Changing a nanobody against a Vibrio protein kinase, design by design

The target is a non-specific serine/threonine protein kinase from Vibrio, possibly one domain of it: MGSDNAFSNSLSCPSRRAQTSEEDIFSKTNLNDEKLLQAFKAHGYTNLTRLSQRVFKAQHPSWGLVTIKYAQELKHRHFLKQEAEFLYSNTNTDSNKKDTWPNYCDYFSSHQNDCLVLSHLSGNTLLEIQNRSNINADMPSQWLSTLESAINRIHVLGYIHGDIKPSNIVLSPQGQAQLIDFGSITKIGTERSVLRFDSYTPRYSRHQSVTNKLDDWFALAVILEEQLDETDLPSRYQVLLKQHRQARYSASRVFPFNKSTIDLKS
The binder is a nanobody, numbered, like the target, sequentially along its chain, and it starts as: QVKLEESGGGLVQAGGSLRLSCAASGRSISKYVLGWFRQTPGKERELVAAINPGGDSTHYADSVKGRFTISRDNAKSTVYLQMNSLKPEDTAVYYCAAKLILLPPRYWGPGTQVTVSS

Predicted starting complex, target first:
């Protein structure tokens, strides 16, 4: 169970200048980082390393190696809470040993930031892998099947991931695919117009008004099309891409509502 | 299938330069990691240089770093190896290679001989 510190009333972090940072370079960005780092340290997090714009890696005595996601702006806090609620409700300690997505650790607020703490997933994103020049890399053959299984698990729970893309897929050192960033998690069959904030990546979106399992499968089909030659793309994904493009051209619906022509659950 | 064909090899004196080219056909190479390997008789092929699909990430063997430059032109379906300050130790058959990073197969050209005389 996570901490109740999510609703802290802290007005500001204790101010402390780094002793060795004698440049006195306090931009608003640097000052904000110092306050965030002090807040993380106050909650027991050490060995802090920034991974991206709103993400740190850290160590904690209770949780071990973790990822801390933080958000200040209303839209980002909304998505962070959505992710936290899904992961909290759907963490299972005995069945999640295979780590198809991160375990929930904690959620707290400090200095007008909401912070979500998750188990850290070892490995690299598909985006990082595709940008490498390592021509000698071996790619384990099971990564696609494990990714498909992870997506099916989300769908069985009644949700779509909603933001499948290369940066949200982590390959473990053993070649298993793991999903991250559940900020777009949404119940299947939701009318998008009723969402307070809608988030999608245009390149990987079907641009449909109602959420559907096909949203995630189409996104995966686009990823595979980007990464593979046509002859290596499994036919089920080729069919899905073709049907989607045909439907847009004819202005008719070639995909059954809530039925997948290429449903991968079986 | 990607078909690869190297050109630009030959005999050159130590300290000289050569530019290798590798033309690809059969399909677009824009998604491929491309590279150059070399092999001397009795030894295994060794990686010389590689370049990612976008062209913004490169890798070089320590023995050629600073002297060789890999580049690609996706519009011409070609990868290049500019070899400067050549040494007799650079004498080898040079092979062009291409790989989709998410799949096991790696494709090879037939190779081109580079001989550096002292």
């Amino acid at each position: 169970m996570g901490s109740d510190n999510a609703f802290s009333n802290s007005l500001s972090c204790p101010s402390r200048r780094a002793q060795t940072s004698e440049e006195d370079i306090f931009s608003k960005t640097n000052l904000n980082d110092e306050k965030l780092l002090q807040a993380f340290k106050a909650h027991g997090y050490t060995n802090l390393t920034r991974l991206s714009q709103r993400v740190f890696k850290a160590q904690h005595p209770s949780w071990g190696l973790v990822t801390i996601k933080y958000a200040q702006e209303l839209k980002h806090r909304h998505f962070l809470k959505q992710e936290a609620e899904f992961l909290y409700s759907n963490t299972n300690t005995d069945s999640n040993k295979k780590d198809t997505w991160p375990n929930y650790c904690d959620y707290f607020s400090s200095h007008q930031n909401d912070c979500l703490v998750l188990s850290h997933l070892s490995g690299n994103t598909l985006l990082e892998i595709q940008n490498r020049s390592n021509i000698n890399a071996d790619m384990p053959s099971q990564w696609l099947s494990t990714l498909e299984s992870a997506i099916n698990r989300i769908h069985v729970l009644g949700y779509i991931h909603g933001d499948i893309k290369p940066s949200n897929i982590v390959l473990s050192p053993q070649g298993q695919a793991q999903l991250i960033d559940f900020g777009s998690i949404t119940k299947i069959g939701t009318e998008r117009s009723v969402l307070r904030f809608d988030s999608y990546t245009p390149r990987y979106s079907r641009h449909q008004s109602v959420t559907n399992k096909l949203d995630d499968w189409f996104a995966l089909a686009v990823i595979l099309e980007e990464q593979l030659d046509e002859t290596d793309l499994p036919s089920r994904y080729q069919v899905l891409l073709k049907q989607h493009r045909q439907a847009r051209y004819s202005a008719s619906r070639v995909f059954p509502f809530n039925k997948s022509t290429i449903d991968l659950k079986s | 299938q990607v078909k690869l064909e190297e050109s630009g090899g030959g005999l050159v004196q130590a300290g000289g330069s050569l530019r290798l080219s590798c033309a690809a056909s059969g399909r677009s190479i824009s998604k491929y990691v491309l590279g150059w390997f070399r092999q001397t008789p009795g030894k295994e092929r060794e990686l010389v240089a590689a370049i990612n699909p976008g062209g913004d990430s490169t890798h070089y063997a320590d023995s050629v770093k600073g002297r060789f430059t890999i580049s690609r032109d996706n519009a011409k379906s070609t990868v290049y190896l500019q070899m400067n300050s050549l040494k007799p130790e650079d004498t080898a058959v040079y092979y062009c290679a291409a790989k989709l990073i998410l799949l096991p197969p790696r494709y090879w050209g037939p190779g081109t001989q580079v001989t550096v005389s002292s």
Every structure and every binding outcome described here is computed, not measured.

Does L103Y hurt or help the nanobody's binding to the target? L103 sits in CDR3, where its side chain lies against the target's L228 and D232. The change is predicted to hurt, and by a large margin, so the starting design remains the running best. The model gives no reliable placement for the altered complex, so no new contacts can be read for Y103. A likely reason is size: tyrosine is bulkier than leucine and carries a polar hydroxyl, and the space beside L228 may not suit it.

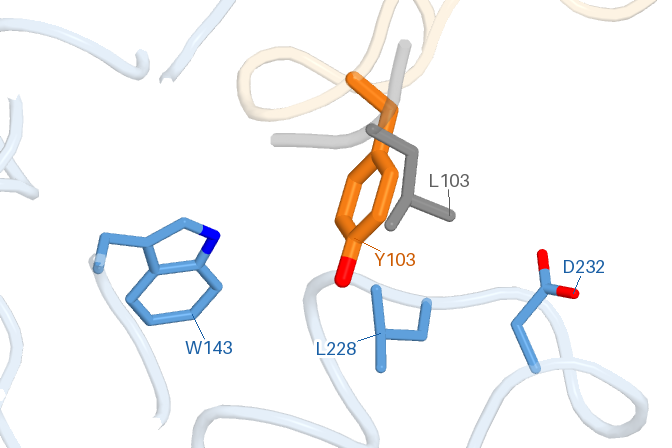
Close-up of L103Y, with the old side chain in gray, the new one in orange and the target's W143, L228 and D232 in blue. Throughout, dashed lines are the polar contacts of just the one model drawn; the text goes by what most predictions agree on, which may be fewer bonds.

What is the binding verdict on K99S + L103I, tried together on the starting design? Both residues are in CDR3. K99 rests against the target's I135, and L103 again meets L228 and D232. The verdict is unfavorable: much weaker predicted binding, and neither change is kept. Once more the modelled pose is too uncertain to show what S99 and I103 touch. Serine is shorter than lysine and has no charge, while isoleucine only changes the shape of a greasy side chain. The pair was made together, so the blame can't be assigned to either one.

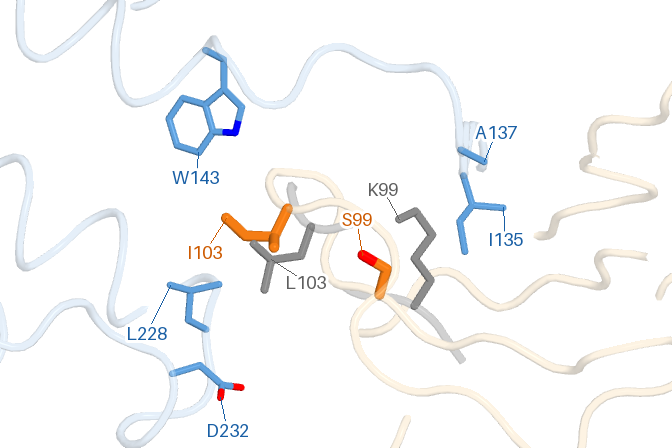
Close-up of L103I and K99S, with the target's I135, A137, W143, L228 and D232.

Does G35F disrupt the nanobody's association with the target? G35 is at the end of CDR1 and makes only slight contact with the target's I135. Yes, association is predicted to be strongly disrupted, and the running best keeps its glycine. No trustworthy pose emerges for F35. Glycine has no side chain and phenylalanine has a large one, so crowding is the probable problem.

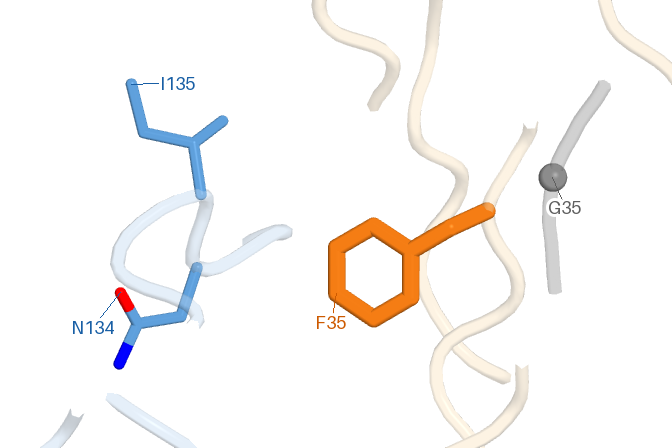
Close-up of G35F, with the target's N134 and I135.

Does the I101V variant outperform the running best at binding? I101 is a CDR3 residue whose side chain sits against the target's I129. Yes, it is predicted to outperform, and V101 is carried forward into a new running best. V101 still meets I129, so the contact is preserved rather than replaced. Valine is slightly smaller and just as nonpolar, which explains why the change is tolerated, but the contacts don't show why it is an improvement.

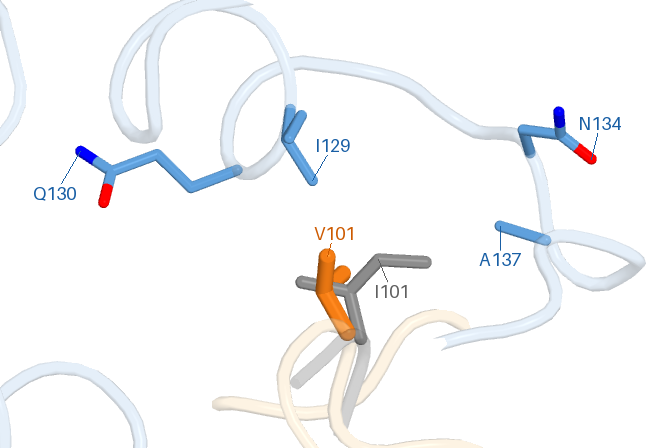
Close-up of I101V, with the target's I129, Q130, N134 and A137.

Do S57T + K99M hurt or help binding when added to that design? S57, in CDR2, lightly touches the target's N131 and S133, and K99, in CDR3, lies on I135. Together they are predicted to hurt badly, and both are dropped. The new contacts can't be read with any confidence. S57T is a modest change, adding one methyl group, while K99M removes a positive charge, as K99S also did. That shared loss may matter, but each time another change came with it, so the point stays open.

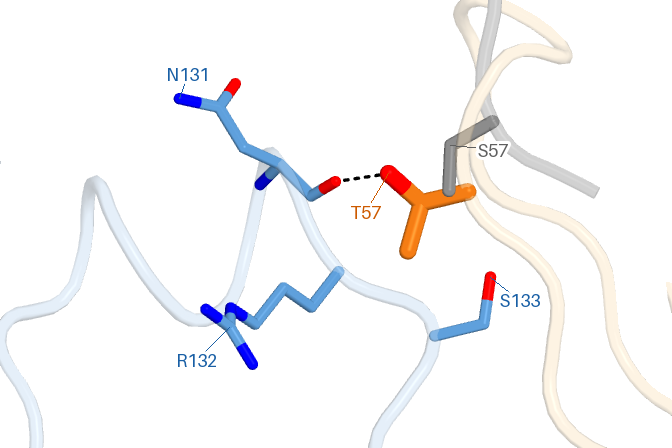
Close-up of S57T, with the target's N131, R132 and S133.

What is the binding verdict on P53R? P53 is in CDR2 and does little more than graze the target's Q130. The verdict is favorable: stronger predicted binding, and R53 joins the running best. The new side chain hydrogen-bonds to the backbone of E226 and to Q227, while the binder's R27 gives up a salt bridge with D232. The likely gain is that arginine is long, charged and rich in hydrogen-bonding groups, whereas proline's short, nonpolar ring offers none of this.

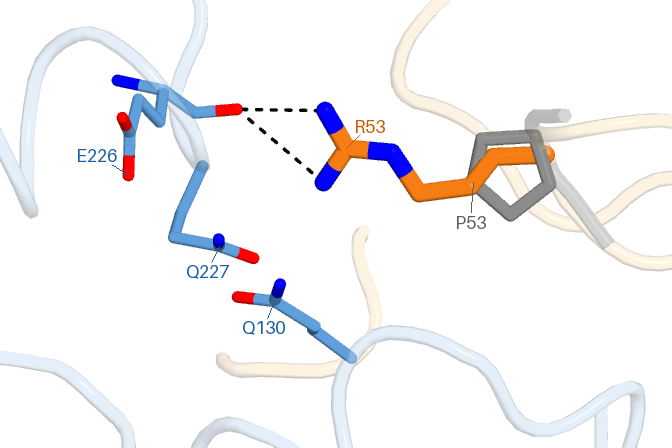
Close-up of P53R, with the target's Q130, E226 and Q227.

Does L100H + V101D disrupt the association? These are neighbors in CDR3. L100 has loose contact with the target's Q227, L228, D229 and D232, and V101 covers I129. Yes, a large disruption is predicted, and neither change is kept. On paper the contacts look respectable: H100 hydrogen-bonds to the backbone of Q227 and touches L228, D101 still lies against I129, and R27 regains its salt bridge with D232. One plausible cost is the placing of aspartate's negative charge against a nonpolar isoleucine, though H100 may share the blame.

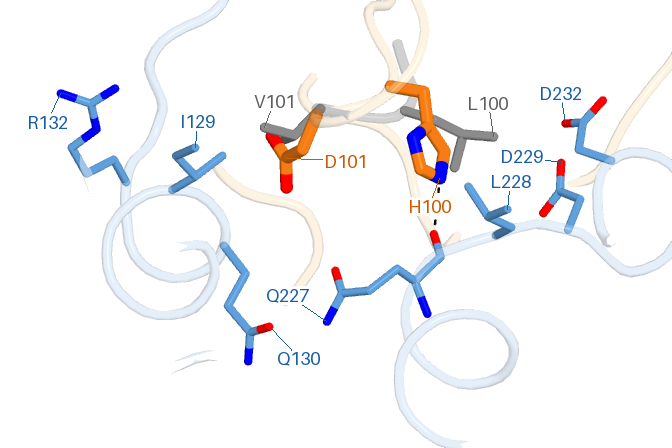
Close-up of L100H and V101D, with the target's I129, Q130, R132, Q227, L228, D229 and D232.

Does the S57D + P105K variant outperform the running best? S57 has only a faint contact with the target's S133, and P105, late in CDR3, has no lasting contact with the target. Yes, it is predicted to outperform, and both changes are carried forward. D57 now hydrogen-bonds to S133, through both its side chain and its backbone, and rests against it; L100 also settles onto L228. K105 still touches nothing steadily. Aspartate's charged, hydrogen-bonding group probably suits the polar serine, but the two changes arrived together and can't be credited separately.

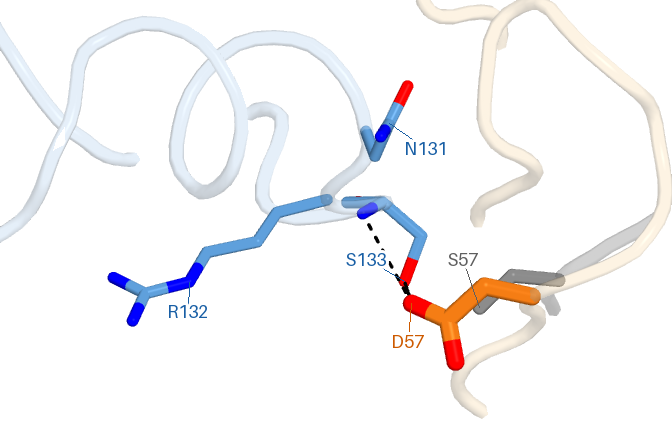
Close-up of S57D, with the target's N131, R132 and S133.

Does G35Q hurt or help? The same glycine, still just brushing the target's I135, now receives a polar side chain instead of an aromatic one. The change is predicted to hurt, plainly though less severely than G35F, and G35 stays. Q35 itself barely meets I135. Around it, F37 loses I135 and N136, and L47 loses I135, while H59 picks up N134. A side chain of either kind at 35 probably takes up room that the neighboring hydrophobic residues need.

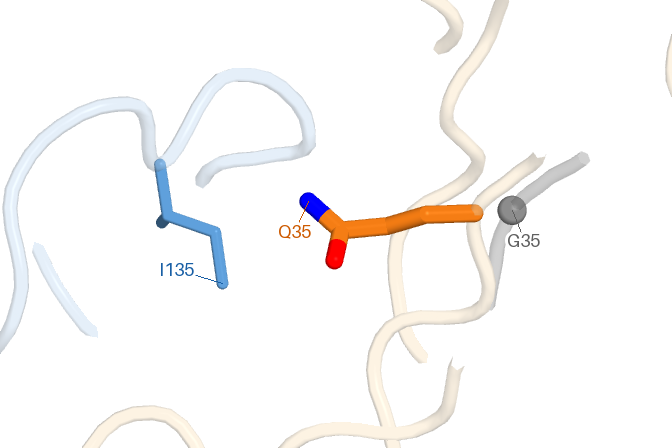
Close-up of G35Q, with the target's I135.

What is the binding verdict on D57Q + L100G? In the running best, D57 hydrogen-bonds to the target's S133 and its backbone, and L100 lies on L228. The verdict is unfavorable: much weaker predicted binding, and both changes are discarded. Q57 only skims N131, R132 and S133, and G100 has no steady contact at all. K99 gains a hydrogen bond to the backbone of A137 and R106 gains contact with I135, which evidently doesn't compensate. Losing two anchors at once is a sensible explanation, but it doesn't say which loss costs more.

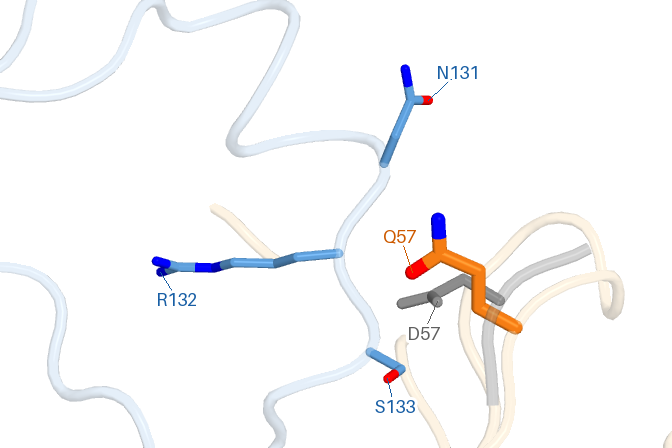
Close-up of D57Q, with the target's N131, R132 and S133.

Does L100Q disrupt the association? L100 is the CDR3 leucine resting on the target's L228, and here it changes alone. No, association is predicted to be promoted, and Q100 enters the running best. Q100 keeps L228 and adds hydrogen bonds to D232 and to the backbone of D229. Elsewhere K99 forms a salt bridge with D138 and R106 a hydrogen bond to the backbone of I135, while L102 lets go of L126 and of a hydrogen bond to W143, and D57 loses some of its contact with S133. Glutamine's polar amide probably fits this mixed patch, where a leucine sits among aspartates, better than a purely greasy side chain.

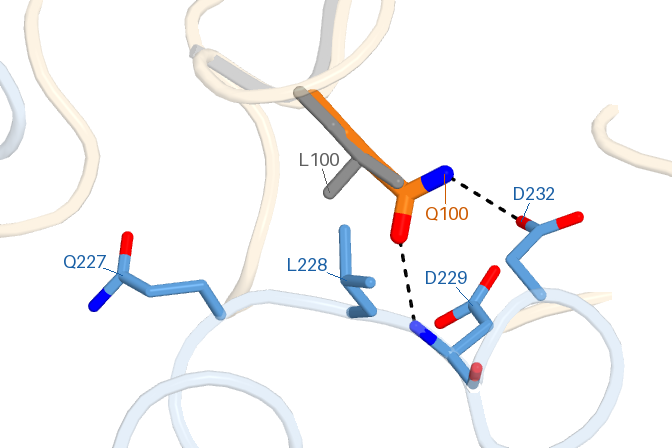
Close-up of L100Q, with the target's Q227, L228, D229 and D232.

Does the Y32L + L103Y variant outperform the running best? Y32, in CDR1, hydrogen-bonds to the target's D229 and lies against it, and L103 meets L228 and D232. No, it is predicted to underperform by a wide margin, and both residues revert. L32 has no steady contact, and Y103 keeps L228 but loses D232. R27 also loses its hydrogen bond to T231, and K99 its salt bridge with D138. Leucine can't replace the hydrogen bond of tyrosine's hydroxyl, but L103Y was already very damaging alone, so the share due to Y32L is unknown.

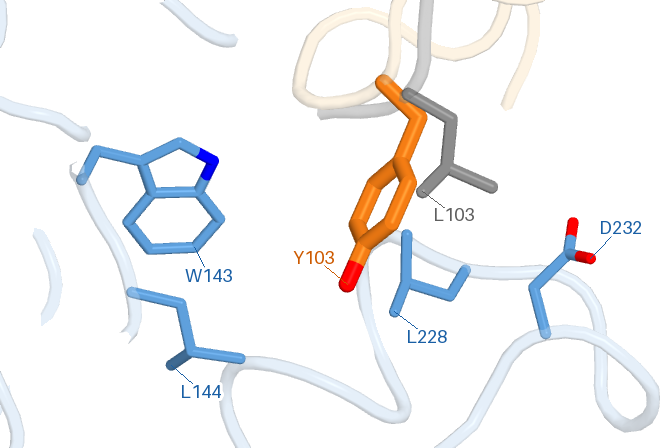
Close-up of L103Y, with the target's W143, L144, L228 and D232.

Does L102S hurt or help? L102, in CDR3, nestles against the target's M139, W143 and Q227. The change is predicted to hurt greatly, and L102 stays. S102 still reaches M139 and W143 and even hydrogen-bonds to Q227. Nearby, R106 loses its salt bridge with D138 and its hydrogen bonds to the backbone of I135 and N136, gaining only one to N136 itself. Serine is small and polar, so it probably covers the nonpolar surface of M139 and W143 poorly, and one new hydrogen bond doesn't make up for that.

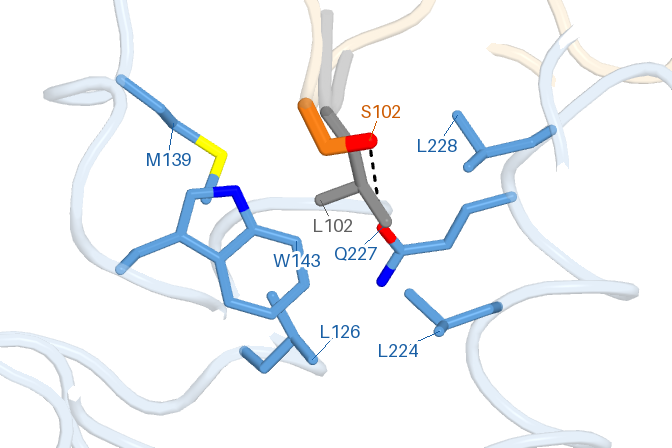
Close-up of L102S, with the target's L126, M139, W143, L224, Q227 and L228.

What is the binding verdict on A97S? A97 stands at the start of CDR3 and only just touches the target's I135. The verdict is unfavorable: weaker predicted binding, and the alanine is kept. S97 touches I135 as lightly as before. D57 regains contact with S133, but K99 loses its salt bridge with D138. That loss may contribute, though the contacts don't fully explain the result.

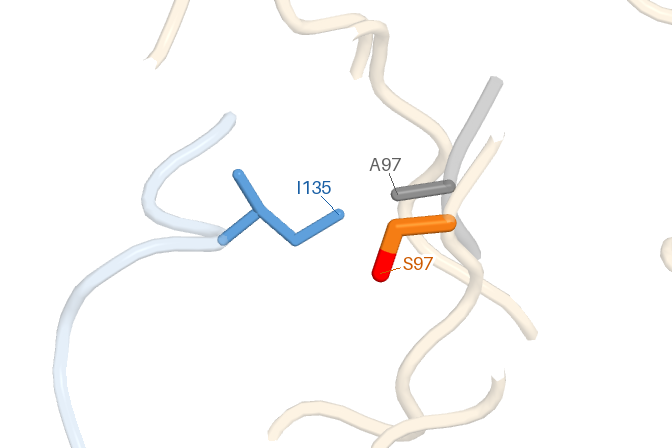
Close-up of A97S, with the target's I135.

Which design is the overall best, then? It is the one carrying I101V, P53R, S57D, P105K and L100Q, and it is predicted to bind far better than the starting nanobody: QVKLEESGGGLVQAGGSLRLSCAASGRSISKYVLGWFRQTPGKERELVAAINRGGDDTHYADSVKGRFTISRDNAKSTVYLQMNSLKPEDTAVYYCAAKQVLLPKRYWGPGTQVTVSS

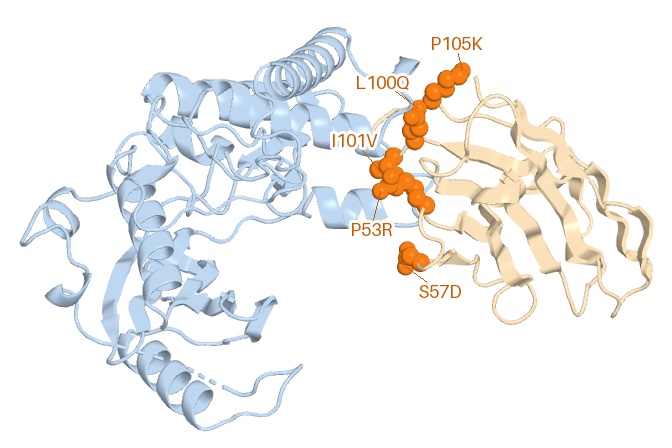
The whole final complex, with the target in pale blue, the binder in pale orange and the side chains that differ from the start as orange spheres.

What does this target want from a binder? The predictions favor nonpolar side chains where the kinase is nonpolar: leucine at 102 against M139 and W143, leucine at 103 against L228, and valine or isoleucine at 101 against I129. They favor polar or charged groups around the rim: arginine at 53 for E226, glutamine at 100 for L228, D229 and D232, and probably aspartate at 57 for S133, although that change came with P105K. K99 and R106 both pair with D138 in the final model. Replacing K99 never helped, but it was never replaced alone, and R106 was never changed. R27, K31 and Y32 meet the acidic and polar stretch from E225 to T231; of these only Y32 was tested, and only alongside L103Y.

What is best avoided? Any side chain at 35, where both phenylalanine and glutamine are predicted to weaken binding; tyrosine at 103; serine at 102; and serine at 97, where the small alanine does better. Aspartate at 101 and glycine at 100 also look unwise, but each was seen only with a second change, so those two cautions are weaker.